# An antibody Fv at the strands and loops of a YgiT-type zinc finger

## The starting design and its footprint

The starting design is an antibody Fv modeled against a YgiT-type zinc finger domain protein from the Terrabacteria group.

Target sequence: MFRCQKCKKWLKNITTETDVVYDGTIYHATNVPAKICPECGKITIYEIIQERIVQYATQRNVKNIDYAECENEEASASQLIL

Starting design: VH: QVQLQESGAEVMKPGASVKISCKATGYTFKNIHIEWVKQRPGHGLEWIGEITIGYGIAYYNEKFKGKATFTADTSSNTAYMQLSSLTSEDSAVYYCARGGTASDYWGQGTTLTVSS VL: DIELTQSPATLSVTPGDSVSLSCRASQSVSSYLHWYQQKSHESPRLLIKYAKYLESGIPSRFSGSGSGTDFTLSINSVETEDFGMYFCQQNDDKPRTFGGGTKLEIK

Numbering runs sequentially along each chain and follows no antibody scheme. All structures and binding effects described here are computed, and none has been tested by experiment.

In heavy-chain CDR-H1, Tyr27 and His33 hydrogen-bond to target Glu17 and Thr16, respectively, while Phe29 rests on target Thr30. In CDR-H2, Tyr55 meets target Ile14 and Thr15, Ile57 covers target Ile36 and Pro38, and Tyr59 lies against target Cys40. Thr101 of CDR-H3 touches target Thr18 and Asp19. The light chain contributes CDR-L2, with Tyr50 on target Asp19 and Ile26, and Tyr53 on target Gly24 and Ile26.

Each mutant is built on and compared with the working design, the best one so far.

## The CDR-H2, CDR-H3 and CDR-L2 contacts

The first mutant changes heavy-chain glycine 100 to leucine and light-chain serine 31 to asparagine. The glycine grazes target Glu17, and the serine has no stable contact. Predicted binding is about the same, so neither is kept. The leucine reaches target Thr16 and Ile43, and light-chain Lys49 forms a salt bridge with target Asp19, but these additions bring no net benefit.

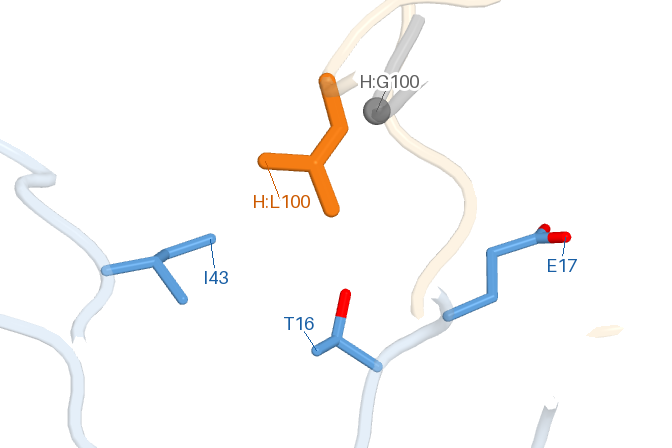
Heavy-chain glycine 100 to leucine near target Thr16, Glu17 and Ile43, with the old side chain gray, the new one orange and target residues blue. The close-ups each come from a single predicted structure, whose polar contacts are dashed; some don't hold up in repeat predictions, and the text doesn't count them.

Heavy-chain tyrosine 55 to phenylalanine removes the hydroxyl from a residue that lies on target Ile14 and hydrogen-bonds to the backbone and side chain of Thr15. The mutant is predicted to bind worse, and its placement on the target becomes uncertain. The hydroxyl probably helps anchor this loop.

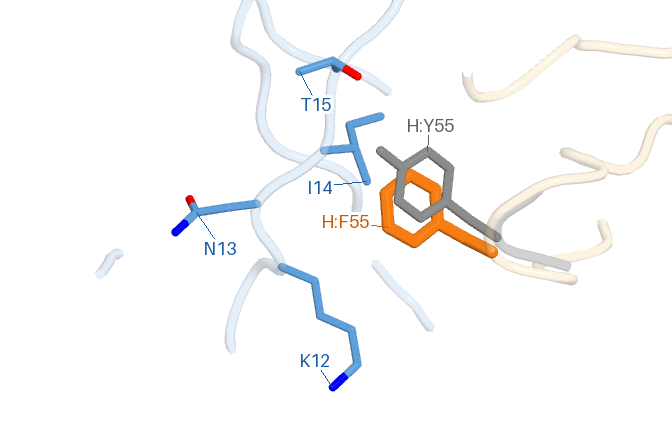
Heavy-chain tyrosine 55 to phenylalanine beside target Lys12, Asn13, Ile14 and Thr15.

Light-chain tyrosine 53 to phenylalanine makes the same chemical change over target Gly24 and Ile26. Predicted affinity rises, and this becomes the working design. The ring now also meets target Val21 and Thr25. The tyrosine had no hydrogen bond to the target, and a plain ring may settle more easily on this largely nonpolar patch.

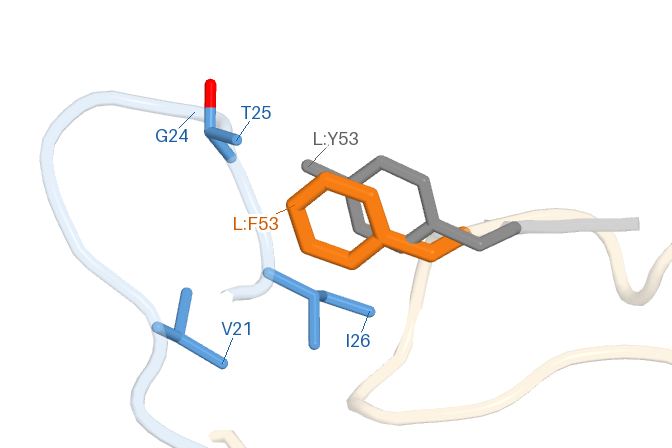
Light-chain tyrosine 53 to phenylalanine with target Val21, Gly24, Thr25 and Ile26.

Next come heavy-chain tyrosine 55 to tryptophan, at target Ile14 and Thr15, and light-chain phenylalanine 53 to isoleucine, on the Val21 and Ile26 patch. The pair comes out far behind in the prediction, with no reliable pose. Losing either the hydroxyl or the flat light-chain ring could be responsible.

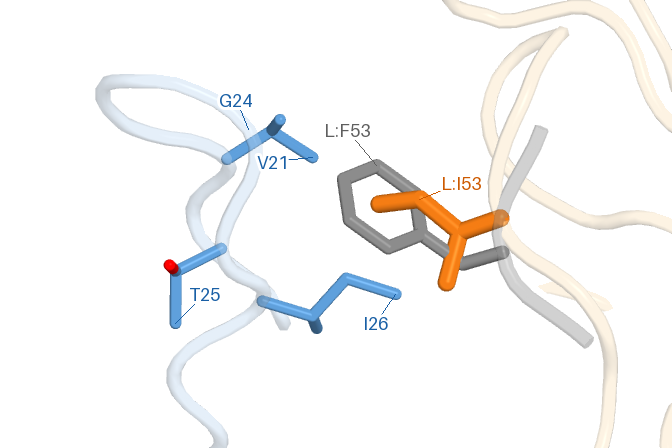
Light-chain phenylalanine 53 to isoleucine with target Val21, Gly24, Thr25 and Ile26.

Heavy-chain asparagine 31 to threonine is paired with heavy-chain isoleucine 57 to leucine. In the working design the asparagine hydrogen-bonds to target Thr15, and the isoleucine covers target Ile36 and Pro38. The mutant underperforms in silico. The shorter threonine loses steady contact, while the leucine holds only Ile36, so either site may contribute.

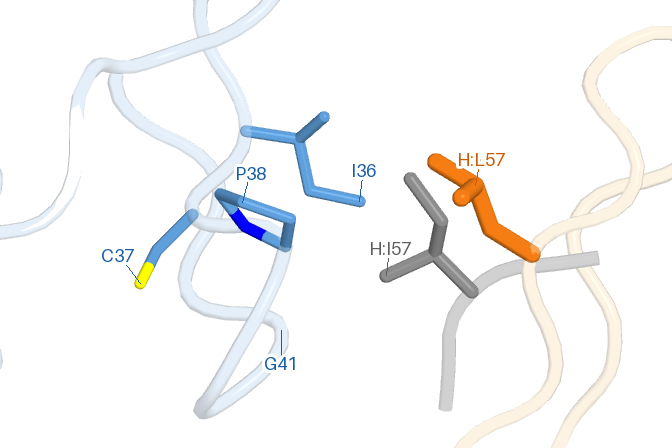
Heavy-chain isoleucine 57 to leucine near target Ile36, Cys37, Pro38 and Gly41.

Another mutant combines heavy-chain glycine 100 to serine, at the fringe of target Glu17, with light-chain phenylalanine 53 to tryptophan, over target Val21 and Gly24 through Ile26. Together they are predicted to impair binding. The serine still only brushes Glu17, and the tryptophan loses Val21, perhaps because its larger ring fits the patch poorly.

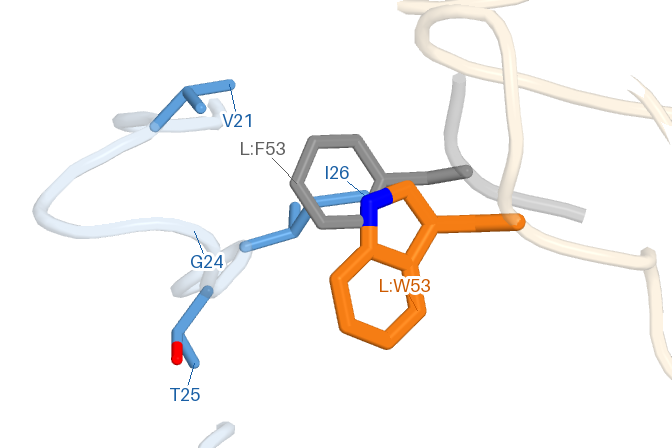
Light-chain phenylalanine 53 to tryptophan with target Val21, Gly24, Thr25 and Ile26.

Heavy-chain tyrosine 27 to tryptophan alters a residue now only skimming target Glu17, while heavy-chain isoleucine 57 to proline alters the contact with target Ile36 and Pro38. Predicted affinity falls. The tryptophan remains peripheral, the proline trades Pro38 for Gly41, and heavy-chain Tyr55 loses its bond to the target Thr15 backbone. Proline may distort CDR-H2, though its effect is not isolated.

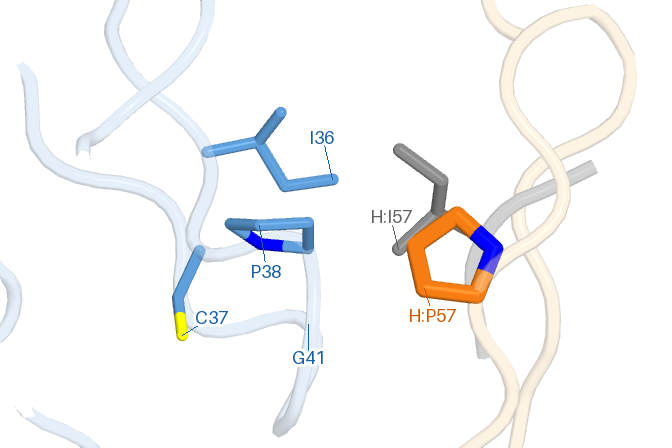
Heavy-chain isoleucine 57 to proline near target Ile36, Cys37, Pro38 and Gly41.

## CDR-H1 and the interface margins

Heavy-chain phenylalanine 29 to isoleucine replaces the ring resting on target Thr30. The prediction is essentially unchanged, and the working design stays. The isoleucine makes no lasting contact, suggesting that the Thr30 contact alone is worth little.

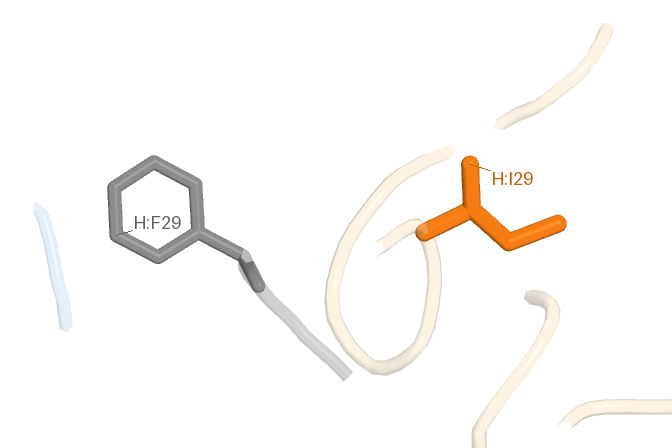
Heavy-chain phenylalanine 29 to isoleucine, with the old binder overlaid on the new pose and no target residue near enough to draw.

Heavy-chain phenylalanine 29 to tyrosine instead adds a hydroxyl to that ring on Thr30. This mutant outperforms the working design in silico and replaces it. The tyrosine hydrogen-bonds to the backbone of target Thr15 and Thr16 and lies against Thr16, Glu17, Thr30 and Asn31. Engaging the strand's backbone plausibly outweighs the bond that heavy-chain Asn31 loses there.

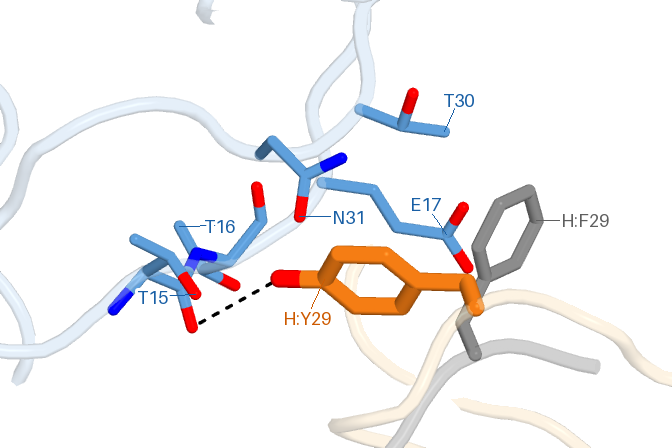
Heavy-chain phenylalanine 29 to tyrosine among target Thr15, Thr16, Glu17, Thr30 and Asn31.

Heavy-chain histidine 33 to isoleucine is tested with heavy-chain alanine 102 to proline. The histidine hydrogen-bonds to target Thr16, whereas the alanine has no regular partner. The pair is predicted to improve binding and is carried forward. The isoleucine only brushes target Thr16 and Ile43, and the proline brushes target Asp19. Such light contacts do not explain the gain, although proline might stiffen CDR-H3.

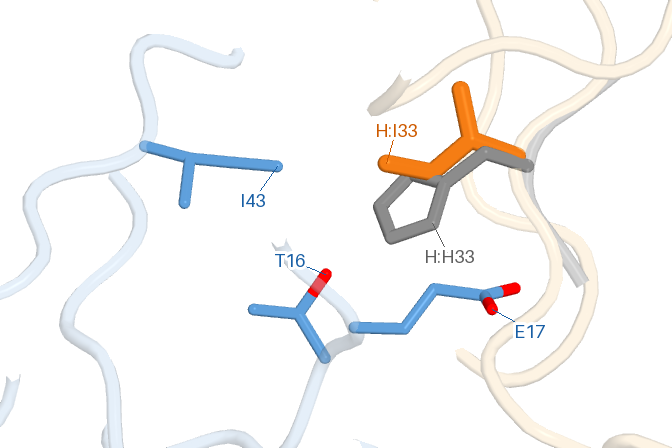
Heavy-chain histidine 33 to isoleucine near target Thr16, Glu17 and Ile43.

Heavy-chain isoleucine 53 to leucine and light-chain serine 31 to asparagine both replace residues without steady target contact. The mutant comes out ahead in the prediction, and both substitutions are kept. The leucine stays off the target, the asparagine grazes target Val21, and heavy-chain Tyr29 engages target Thr15 and Thr16 more fully. The benefit may be indirect and cannot be assigned to either substitution.

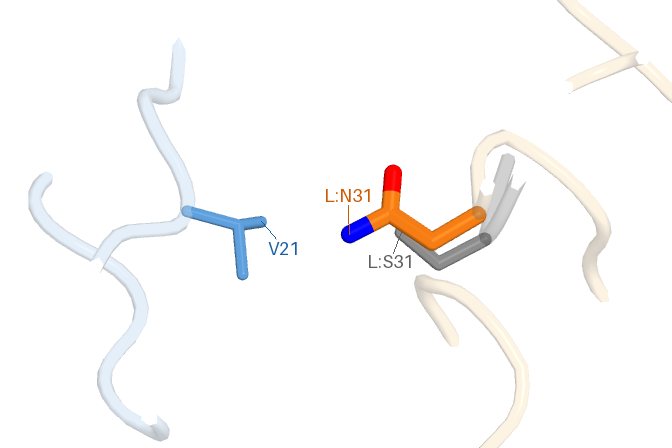
Light-chain serine 31 to asparagine beside target Val21.

## The aromatic contacts and the Ile36 patch

Heavy-chain tyrosine 55 to tryptophan, at target Ile14 and Thr15, is now combined with light-chain tyrosine 50 to asparagine. The latter tyrosine hydrogen-bonds to target Asp19 and lies across Asp19, Val21 and Ile26. Predicted affinity falls steeply, and no dependable pose emerges. Both hydrogen-bonding tyrosines are gone, so their shares of the loss cannot be separated.

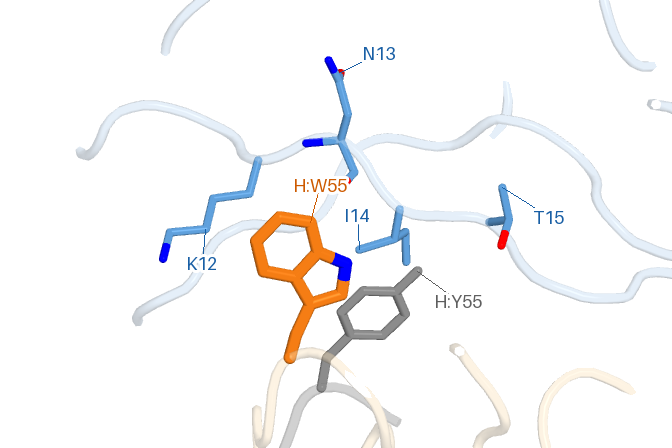
Heavy-chain tyrosine 55 to tryptophan beside target Lys12, Asn13, Ile14 and Thr15.

Heavy-chain tyrosine 29 to histidine changes the residue bonded to target Thr15 and Thr16, while light-chain phenylalanine 53 to tyrosine restores the hydroxyl over the target Val21 and Ile26 patch. The mutant is roughly level in the prediction and is not adopted. The histidine retains only target Thr30, and the tyrosine only target Gly24 and Ile26. The contacts do not explain why these losses are tolerated.

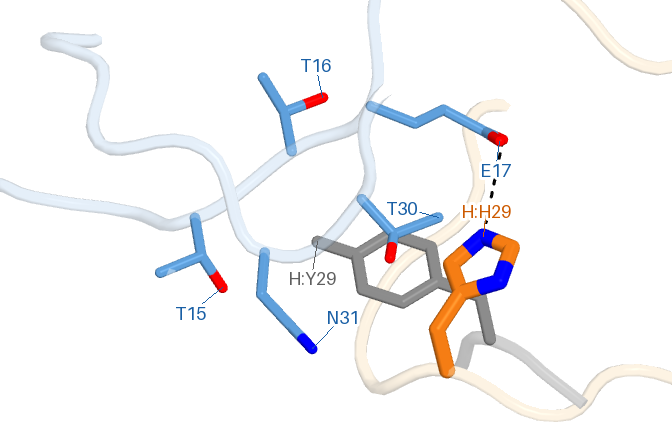
Heavy-chain tyrosine 29 to histidine among target Thr15, Thr16, Glu17, Thr30 and Asn31.

Heavy-chain tyrosine 59 to serine shrinks a side chain spanning target Cys40, Gly41 and Lys42. It comes with light-chain tyrosine 50 to tryptophan, at target Asp19, Val21 and Ile26. The mutant is predicted to bind worse. The tryptophan preserves its predecessor's contacts, but the serine offers only a bond to the Cys40 backbone. Lost ring packing there is a plausible cause, although heavy-chain Tyr29 also loses contacts with target Thr15 and Thr16.

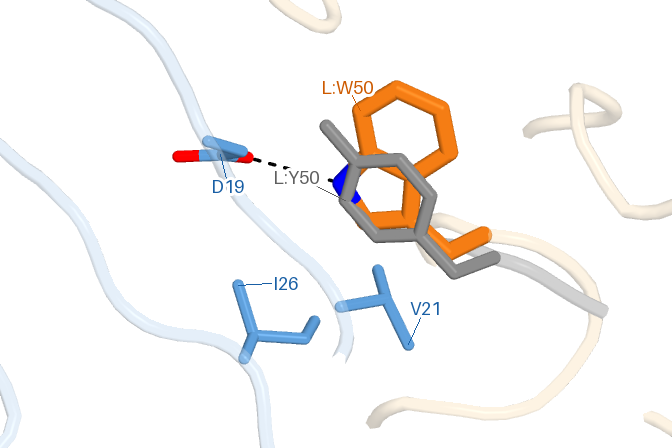
Light-chain tyrosine 50 to tryptophan with target Asp19, Val21 and Ile26.

Heavy-chain isoleucine 57 to glutamine puts a polar side chain on target Ile36 and Pro38. It underperforms by a wide margin in silico. The glutamine keeps both contacts, adds target Gly41 and bonds to the backbone of Pro38 and Glu39, while heavy-chain Tyr29 loses some hold on target Thr15 and Thr16. The new bonds may not repay the cost of burying an amide against a nonpolar surface.

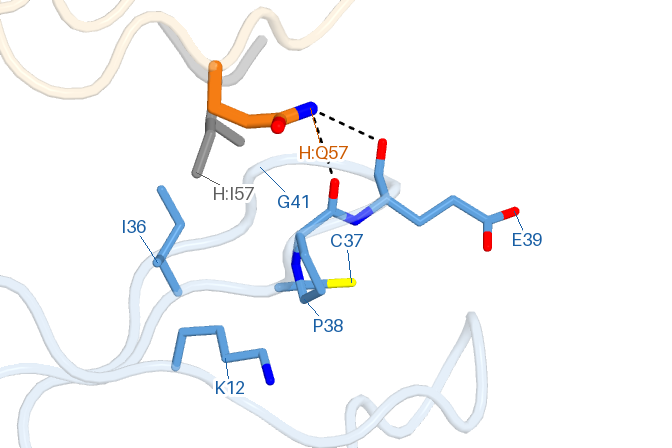
Heavy-chain isoleucine 57 to glutamine near target Ile36, Pro38, Glu39 and Gly41.

Light-chain tyrosine 50 to glycine removes the side chain that meets target Asp19, Val21 and Ile26. This is predicted to impair binding severely. The glycine makes no stable contact, and a new salt bridge from light-chain Lys49 to Asp19 does not compensate. A large ring supplying both packing and a hydrogen bond appears important here.

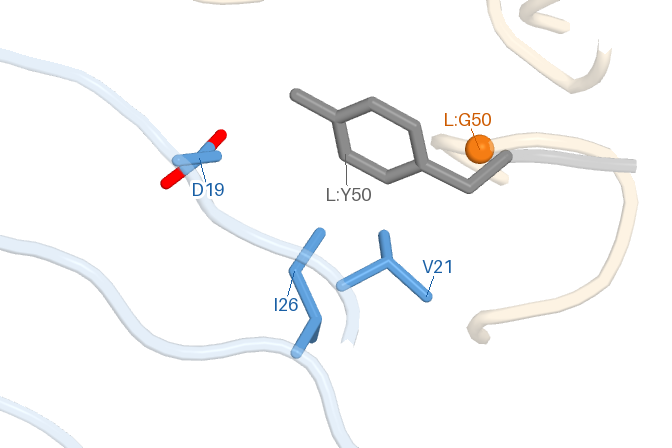
Light-chain tyrosine 50 to glycine with target Asp19, Val21 and Ile26.

Heavy-chain isoleucine 57 to leucine, on target Ile36 and Pro38, is paired this time with light-chain lysine 94 to serine, a CDR-L3 residue grazing target Gly41 and Ile43. The mutant comes out far behind in the prediction. The leucine only skims target Ile14 and Ile36, the serine loses contact, and heavy-chain Tyr59 leaves target Lys42. Both leucine mutants give up Pro38, hinting that side-chain shape matters, though neither tests leucine alone.

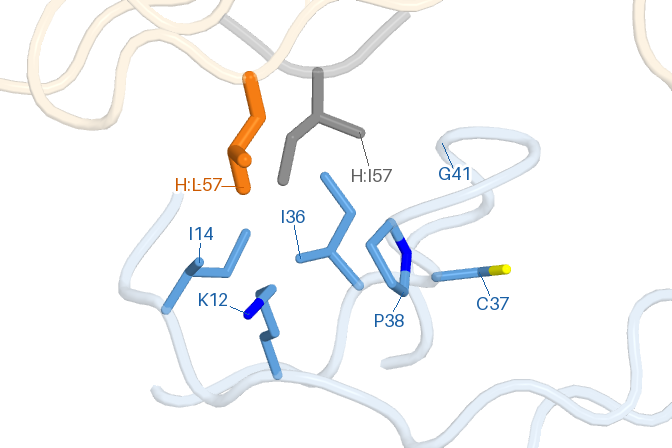
Heavy-chain isoleucine 57 to leucine near target Ile14, Ile36, Pro38 and Gly41.

## The resulting interface

The best design carries heavy-chain Tyr29, Ile33, Leu53 and Pro102, with light-chain Asn31 and Phe53. It is predicted to bind far better than the starting design, and its interface is modeled with confidence.

Final design: VH: QVQLQESGAEVMKPGASVKISCKATGYTYKNIIIEWVKQRPGHGLEWIGEITLGYGIAYYNEKFKGKATFTADTSSNTAYMQLSSLTSEDSAVYYCARGGTPSDYWGQGTTLTVSS VL: DIELTQSPATLSVTPGDSVSLSCRASQSVSNYLHWYQQKSHESPRLLIKYAKFLESGIPSRFSGSGSGTDFTLSINSVETEDFGMYFCQQNDDKPRTFGGGTKLEIK

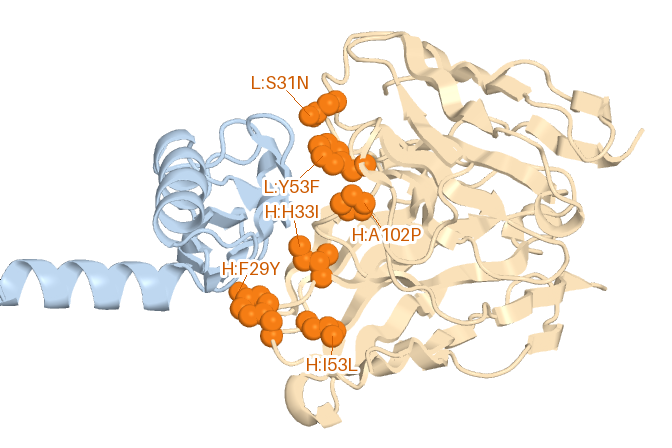
The whole final complex, with the target pale blue, the binder pale orange and side chains that differ from the start as orange spheres.

The predictions favor hydrogen-bonding rings along the target strand from Ile14 to Asp19. Heavy-chain Tyr55 needs its hydroxyl at target Thr15, and light-chain position 50 favors a large aromatic donor at target Asp19, with tyrosine the best supported. At heavy-chain position 29, tyrosine does better than phenylalanine, although the neutral histidine mutant suggests it is not indispensable.

The nonpolar patches favor closely fitting hydrophobic side chains: heavy-chain Ile57 on target Ile36 and Pro38, and light-chain Phe53 across target Val21 and Ile26. Less directly, the results support keeping the heavy-chain Tyr59 ring over target Cys40 to Lys42.

The models argue against a polar residue at heavy-chain position 57, removing the heavy-chain Tyr55 hydroxyl, or shrinking light-chain Tyr50. Extra hydrogen bonds or salt bridges do not by themselves raise predicted affinity, particularly when they replace well-fitted nonpolar packing.